# Fitting a Nanobody to a Charged Helical Surface

The target is a bacterial phage protein, and the site considered here lies on its helices. The chemical problem is one of mixed company. Basic side chains (R16, R50, R55, K57, R65, R66) crowd the surface, acids (E9, D47, E61) sit among them, and a small greasy patch formed by L12, L13 and I59 lies between. A binder has to answer the positive charge without crowding the acids, and still bury something nonpolar.

The binder is a nanobody, a single antibody domain that reaches its target mainly through three loops. Both chains are numbered sequentially from their first residue. Every structure here is a computer model, and every effect on binding is a prediction drawn from scoring those modelled interfaces, not a measurement.

Target sequence: MELHELVIEMKLLERRLTLYEEKYGILSEDFYEALMAGKLSRFDEYDETRTDFTRWKGIYETWKRRKKEYDQKLKQQEITEVLRFQPAY

Starting nanobody: QVQLVQSGGGLVQAGGSLRLSCAASVRFDSIIYMGWYRQAPGKQRELVADITNEDNTNYADSGKGRFTISRDNAKNTVYLQMNRLKPEDTAVYYCHADIVLPDDEEAWGQGTQVTVSS

Predicted complex (target, then binder):
């Protein structure tokens, strides 16, 4: 996957993450840490939070995989070589 | 466009089992989660189960303990194993996917009838 495609997909994922962050009032990283530590299990009794938290987790994990791939590709290239630029004429 | 092709379903007696399949036209790496909804006549479509690309599962209470969702990455396919079926499980079952592609955020399968007779 090309670097610009990774950026596009990460921004789509971030838009979805923002909806959950606004709904629940906490940033995705903090949500994820609490979820993985088992601190949110009491919310499993509600259909809404059970569904939302499973999906929020999946979106955040997908974002992390794309971020890791982005970082690896950028590490192997000079930023001046990968900037997407088309000069106007 | 992402295509979801369903198979399985049909008529079964109460207490029986069915396995639903849904194949995606994209790799699971482009899918955030996939799963199953159902809609009985005169009712709203409801979640049955979904699975993320990291194998995290979510089950609705109505099928918990009887239904199992799984996936096969090599085939880009999810399965719903439905055991100990009851007449109230009678519905049209729809495969659903949430996708990370531009302008293609979700897809639905064509639907398959599941009928559980007394």
């Amino acid at each position: 996957m090309e670097l610009h495609e990774l950026v596009i997909e990460m921004k789509l994922l971030e838009r979805r993450l923002t909806l959950y962050e606004e709904k629940y009032g906490i940033l995705s990283e903090d949500f994820y840490e609490a979820l993985m530590a088992g601190k949110l299990s009491r919310f499993d009794e509600y259909d809404e939070t059970r569904t939302d938290f499973t999906r929020w987790k999946g979106i955040y994990e997908t974002w992390k995989r794309r971020k890791k791939e982005y970082d690896q590709k950028l590490k192997q290239q000079e930023i001046t070589e990968v900037l997407r630029f088309q000069p106007a004429y | 466009q992402v295509q979801l092709v369903q198979s399985g379903g049909g008529l079964v007696q109460a207490g029986g089992s069915l396995r639903l399949s849904c194949a995606a036209s994209v790799r699971f790496d482009s899918i955030i989660y996939m799963g199953w909804y159902r809609q009985a006549p005169g009712k709203q479509r409801e979640l049955v189960a979904d699975i993320t690309n990291e194998d995290n599962t979510n089950y609705a209470d109505s099928g918990k303990g009887r239904f199992t969702i799984s996936r096969d990455n090599a085939k880009n396919t999810v399965y719903l194993q439905m055991n100990r079926l009851k007449p109230e499980d009678t519905a049209v079952y729809y495969c659903h996917a949430d996708i990370v592609l531009p302008d293609d955020e979700e897809a639905w399968g064509q639907g398959t009838q599941v009928t559980v007779s007394s």

In the starting model, the first loop covers L13 and reaches R55 and R66, the second runs along the helix from R50 to R65, and the third lies over E9, L12, L13 and R16. This design is the first reference. Each candidate carries one or two swaps and is compared with the reference of the moment, which it replaces only if it is predicted to bind better.

## Around L13 and R66

The first candidate swaps V to I at position 100, in the binder's third loop. V100 rests against the target's E9 and L13. The variant's engagement with the target likely remains steady, so the reference stays. I100 lies against the same two residues; one extra carbon group on an already nonpolar side chain probably changes little here.

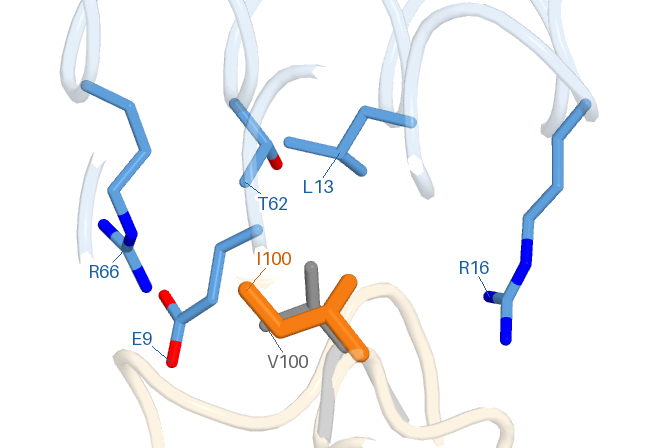
V to I at position 100, with the old side chain in gray, the new one in orange and target residues including E9, L13 and R16 in blue. Dashes in these pictures mark polar contacts in a single prediction; a bond that most other predictions lack is treated as absent in the text.

The next candidate pairs I to D at position 32, in the first loop, with T to N at position 57, in the second. I32 nestles against the target's L13, R16, G58 and I59, while T57 only grazes T54. Following these swaps, the target is predicted to be bound worse than by the reference, which is kept. The model offers no trustworthy placement for either new side chain. A charged D32 facing L13 and I59 is a plausible cause, though the pair was not separated.

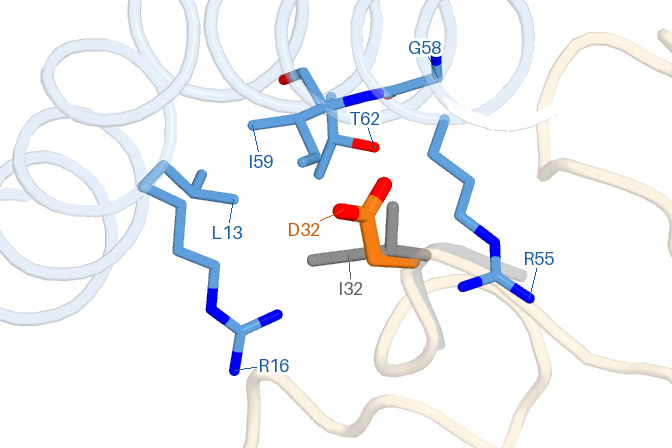
I to D at position 32, with the variant laid onto the earlier design's pose near the target's L13, R16, G58 and I59.

S to F at position 30 also falls in the first loop, where S30 makes only slight contact with the target's R66. In the predictions, this variant behaves as a compromised binder, and the reference is unchanged. F30 has no reliable modelled position, so the contacts cannot explain the loss; a large aromatic side chain may simply be hard to accommodate there.

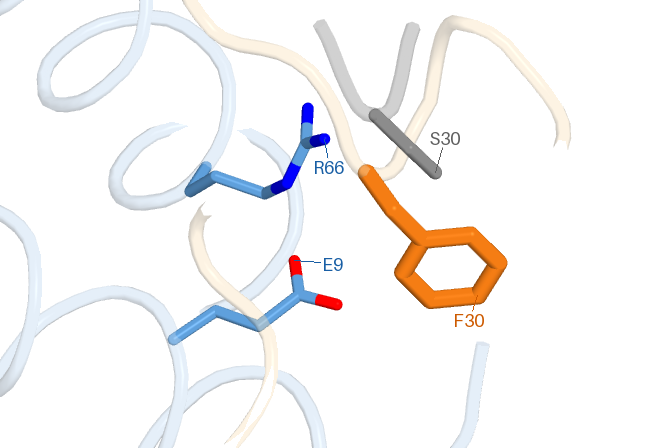
S to F at position 30, with the target's E9 and R66 drawn.

## From K57 to the L12 and R16 side

This candidate joins I to L at position 32 with N to D at position 56, in the second loop. I32 covers L13, R16, G58 and I59 on the target; N56 hydrogen-bonds to K57 and E61 and rests against K57. Together, the swaps may well bind the target more tightly than the reference does, by prediction, and this candidate becomes the new reference. L32 keeps L13, R16 and I59 and trades G58 for T62. D56 forms a salt bridge with K57, though it also sits near the like-charged E61. The opposite charge facing K57 may help, but neither swap can be credited alone.

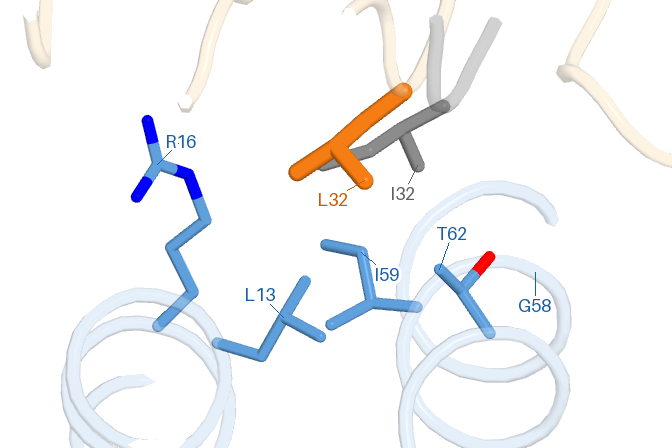
I to L at position 32, beside the target's L13, R16, G58, I59 and T62.

Next come P to A at position 102 and E to P at position 105, both in the third loop. In the current reference, neither old residue holds a steady contact with the target. If the two are introduced, the predicted verdict for binding is impairment, and the reference stands. A102 and P105 make only glancing contact with L12 and R16. Nearby, V100 picks up L13, but the binder's D104 loses its contact with L12 and its salt bridge with R16. That lost charge pairing may matter; which swap causes it is not shown.

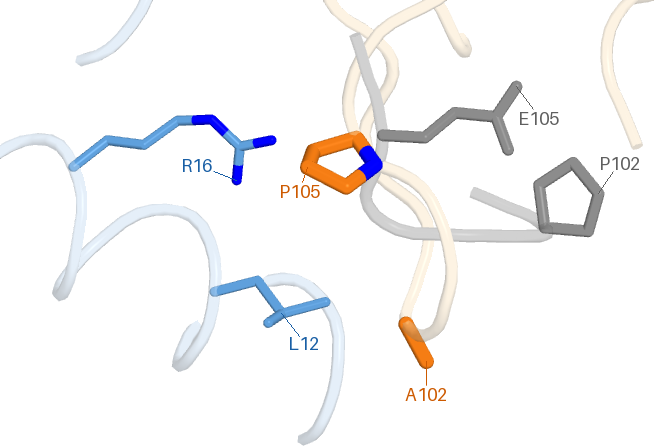
P to A at position 102 and E to P at position 105, with the old binder laid onto the new pose near the target's L12 and R16.

L to R at position 32 returns to the first loop, where L32 lies against the target's L13, R16, I59 and T62. The variant's engagement with the target likely fades, and by a wide margin, so the reference stays. R32 has no dependable modelled placement. A positive charge next to R16 and the greasy L13 and I59 is a likely reason.

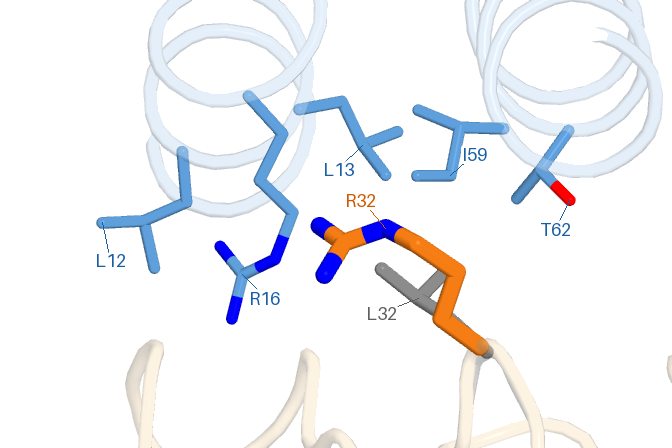
L to R at position 32, with the variant laid onto the earlier design's pose near the target's L13, R16, I59 and T62.

One position along, Y to S at position 33 alters a side chain that hydrogen-bonds to the target's R55 and lies against it. Following this swap, the target is predicted to be bound worse than by the reference, which remains. S33 has no lasting contact with the target, and the binder's N58 also loses its packing against T51, while V100 gains L13. The small serine probably cannot replace the tyrosine's broad contact with R55.

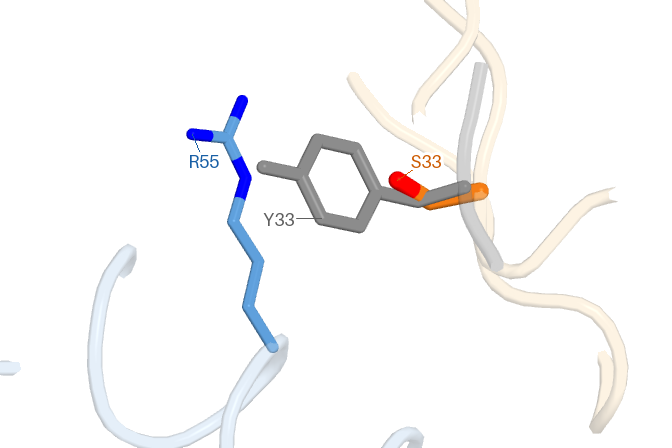
Y to S at position 33, facing the target's R55.

## The second loop between R55 and R65

Here D to W at position 50 is combined with D to Q at position 56. D50 forms a salt bridge with the target's R55; D56 forms one with K57 while sitting near E61. The variant behaves as a severely compromised binder in the predictions, and the reference is kept. Neither new side chain can be placed with confidence. The candidate removes two negative charges from a basic stretch of the target, which likely hurts, but the swaps were not tried separately.

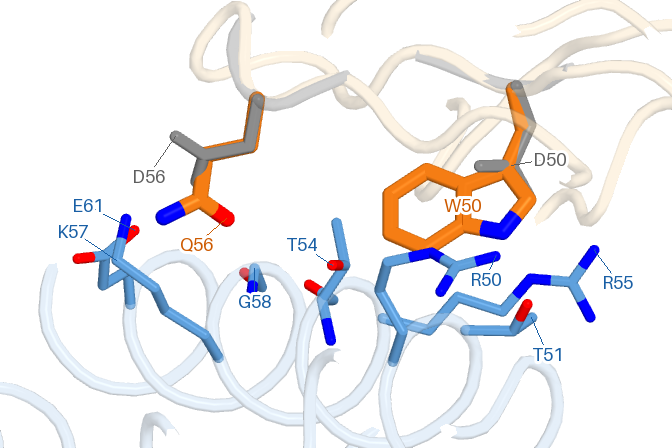
D to W at position 50 and D to Q at position 56, with the variant laid onto the earlier design's pose near the target's R55, K57 and E61.

The following candidate makes E to L at position 54 and D to G at position 56. E54 forms a salt bridge with the target's R65 and lies against E61, a like charge; D56 pairs with K57. This double variant may well bind the target far less tightly than the reference, by prediction, so the reference holds. Again, the model cannot settle the new residues. Glycine has no side chain with which to answer K57, a probable part of the loss, though L54 cannot be cleared or blamed.

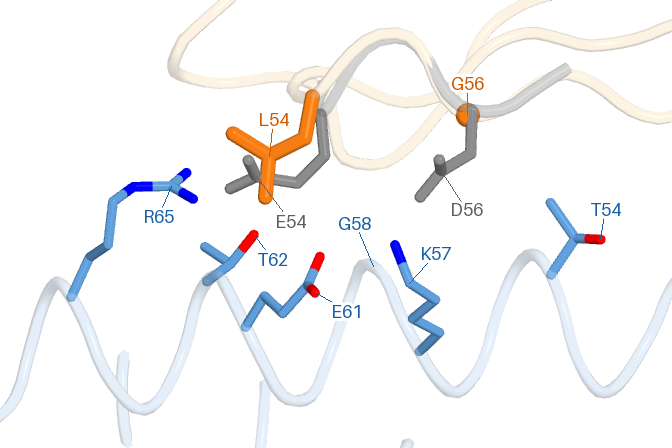
E to L at position 54 and D to G at position 56, with the variant laid onto the earlier design's pose near the target's K57, E61 and R65.

Position 54 appears again as E to N, together with V to I at position 100. E54 has the contacts just described, and V100 now lies against the target's E9 and L12. If both are introduced, the predicted verdict for binding is improvement, and this becomes the new reference. N54 hydrogen-bonds to E61 and R65, and I100 rests against E9 and L13, while the binder's L101 gives up E9. Removing a negative charge beside E61 may ease repulsion, but the pair shares the credit.

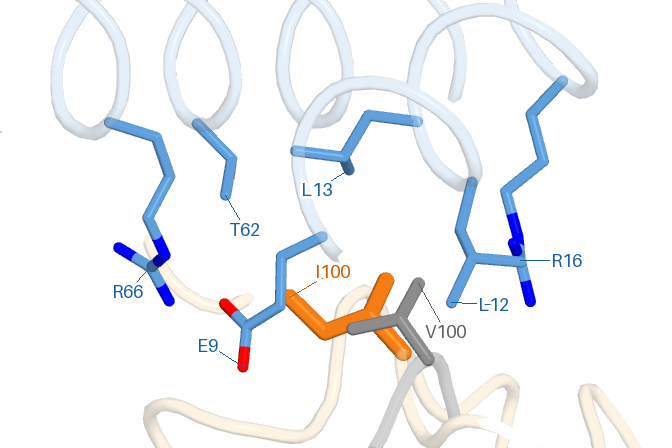
V to I at position 100, with the target's E9, L12, L13 and R16 among the residues drawn.

## Both flanks of the greasy patch

P to A at position 102 now comes by itself. In the third loop, P102 only brushes the target's L12. The variant's engagement with the target likely intensifies, and it becomes the new reference. Yet A102 has no steady contact at all, so the contacts do not explain the gain.

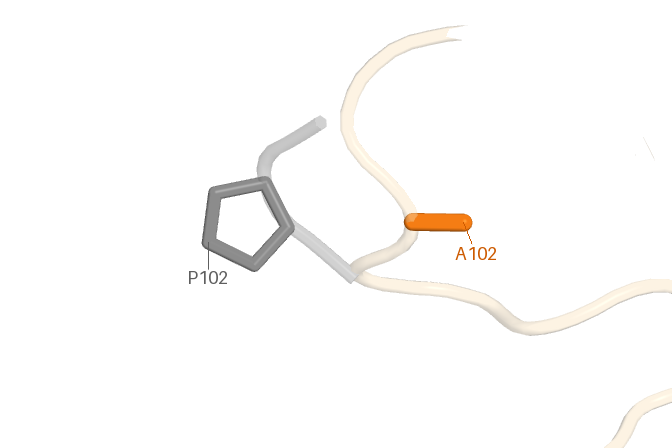
P to A at position 102, with the old binder laid onto the new pose and no target residue close enough to be drawn.

L to F at position 32 puts an aromatic ring where L32 meets the target's L13, R16, I59 and T62. Following this swap, the target is predicted to be bound much worse than by the reference, which stays. F32 keeps all of those neighbors except T62, and the binder's Y33 even gains a hydrogen bond to R55. The contacts account for little of so large a drop; the ring's bulk may be a poor fit.

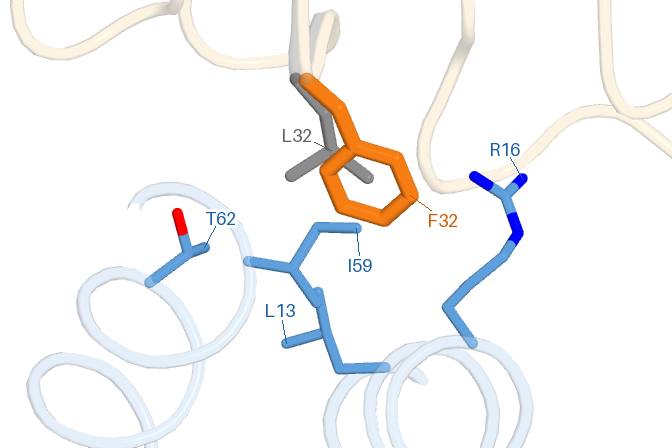
L to F at position 32, beside the target's L13, R16, I59 and T62.

D to K at position 56 reverses the charge that pairs with the target's K57, near E61. The variant behaves as a badly compromised binder in the predictions, and the reference is unchanged. K56 makes only faint contact with T54 and K57. Losing the salt bridge and setting lysine against lysine is the likely reason.

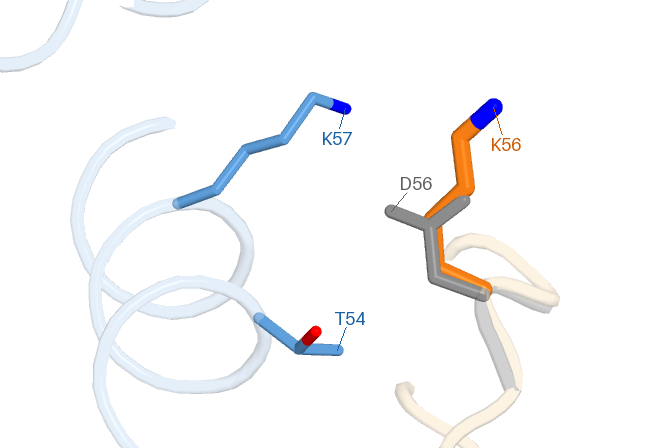
D to K at position 56, near the target's T54 and K57.

## From R66 across to R50

This candidate swaps D to R at position 29 and L to I at position 32, both in the first loop. The backbone of D29 hydrogen-bonds to the target's R66; L32 covers L13, R16, I59 and T62. The pair may well bind the target less tightly than the reference, by prediction, so the reference stays. R29 keeps the backbone bond and adds salt bridges with E9 and E69 and contact with M1, but its charge now sits close to R66. I32 loses T62. Elsewhere, the binder's N53 and N54 gain contacts with R65 and E61. Repulsion from R66 may outweigh the additions, though neither swap is isolated.

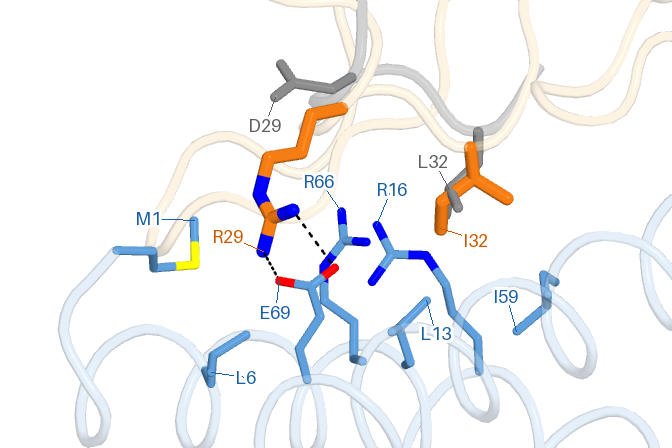
D to R at position 29 and L to I at position 32, with target residues including M1, L13, R16, I59, R66 and E69.

Now Y to E at position 33 joins N to R at position 58, in the second loop. Y33 lies against the target's R55; N58 hydrogen-bonds to R50 and T51 and packs against both and T54. If these are introduced, the predicted verdict for binding is severe impairment, and the reference holds. E33 gains a salt bridge with R55, and D29 gains others with R65 and R66. But R58 keeps only its bond to T51 and crowds R55, while the binder's Y37, L47 and D50 lose their contacts with R55 and T51. Adding positive charge to this basic stretch probably hurts, with the share of each swap unknown.

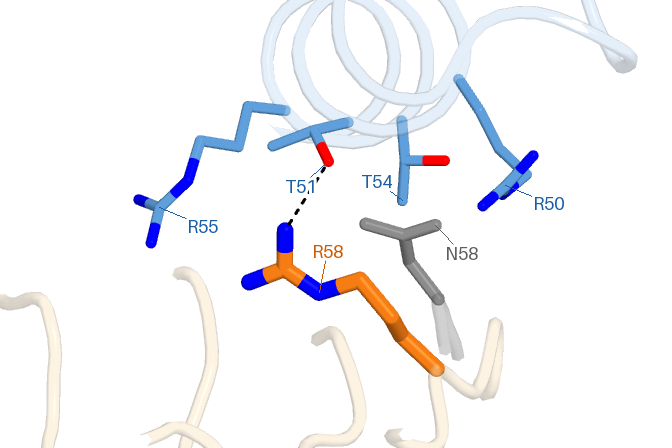
N to R at position 58, near the target's R50, T51, T54 and R55.

N to I at position 54 replaces a side chain that hydrogen-bonds to the target's E61. The variant's engagement with the target likely intensifies, and it becomes the new reference. I54 rests against K57 and G58 instead, and the binder's D56 no longer sits close to E61. The nonpolar contact, with less crowding of like charges, may repay the lost hydrogen bond.

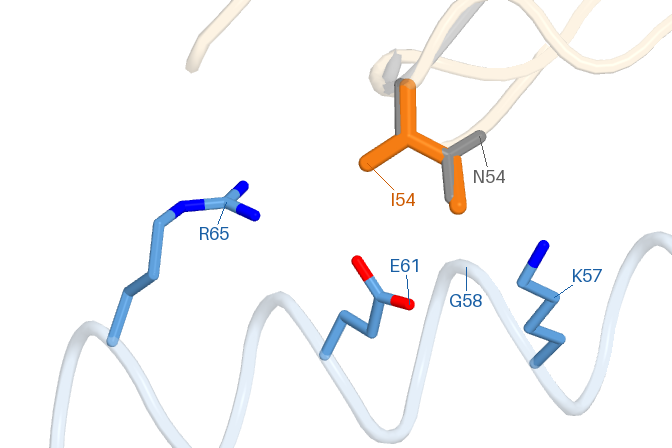
N to I at position 54, with the target's K57, G58, E61 and R65.

## The third loop over R16 and L13

I to Y at position 99 changes a residue whose backbone hydrogen-bonds to the target's R16. Following this swap, the target is predicted to be bound as well as by the reference, which is retained. Y99 keeps the same backbone bond. Since the side chain has no recorded contact before or after, its identity probably matters little here.

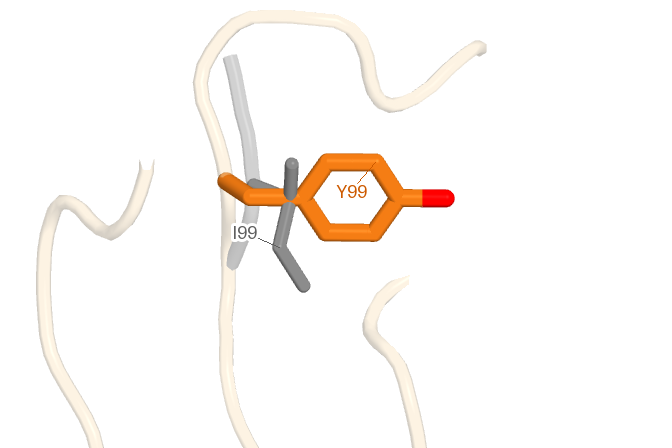
I to Y at position 99, with no target residue close enough to be drawn.

I to T at position 100 affects a side chain resting against the target's E9 and L13, with a backbone hydrogen bond to R16. The variant behaves as a compromised binder in the predictions, and the reference stays. T100 touches only E9. A smaller, more polar side chain likely gives L13 too little nonpolar cover.

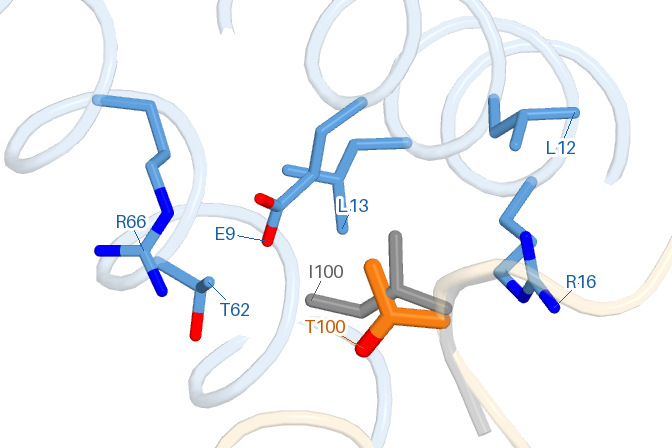
I to T at position 100, with target residues including E9, L12, L13 and R16.

The best design overall is therefore the one that introduced I54. It also carries L32, D56, I100 and A102, and it is predicted to bind far better than the starting nanobody.

Final nanobody: QVQLVQSGGGLVQAGGSLRLSCAASVRFDSILYMGWYRQAPGKQRELVADITNIDDTNYADSGKGRFTISRDNAKNTVYLQMNRLKPEDTAVYYCHADIILADDEEAWGQGTQVTVSS

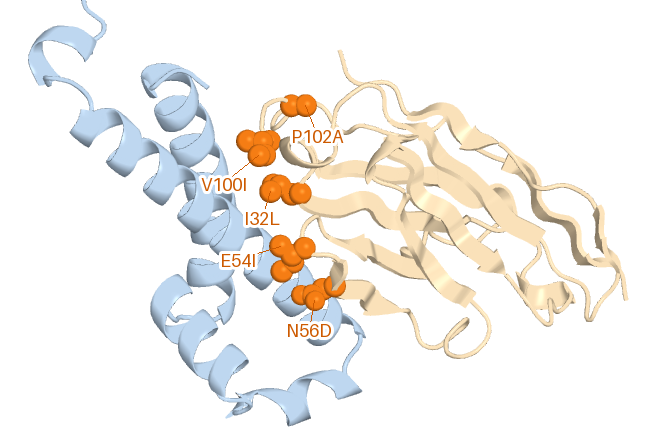
The whole final complex, with the target in pale blue, the binder in pale orange and the side chains that differ from the start shown as orange spheres.

## What this target wants from a binder

The predictions favor a nonpolar, unbranched-ring-free side chain at position 32, over L13, R16 and I59. Leucine serves best among those tried; charge and an aromatic ring fare poorly, although the aspartate and isoleucine trials each included another swap. Position 100 also favors a nonpolar residue against E9 and L13: valine and isoleucine look interchangeable when compared directly, and threonine falls short.

At position 56, an acid facing K57 is favored. Lysine alone is strongly disfavored, and candidates with glutamine or glycine also fail, though in company. D50 plausibly plays the same part against R55, but it was changed only alongside D56. Y33 is worth keeping for its contact with R55, and N58 for its contacts with R50, T51 and T54, with less certainty because N58 was never tested by itself.

Position 54 is more adaptable. Asparagine appears in an improved pair, and isoleucine improves on it directly; the failed leucine came with the loss of D56. Alanine at position 102 is favored alone, for reasons the contacts do not reveal, and its earlier failure beside P105 makes a change at E105 suspect. Position 99 tolerates a new side chain while its backbone still meets R16.

Overall, the predictions favor acids opposite the basic residues, compact nonpolar cover over L13 and I59, and no added positive charge near R16, R55 or K57.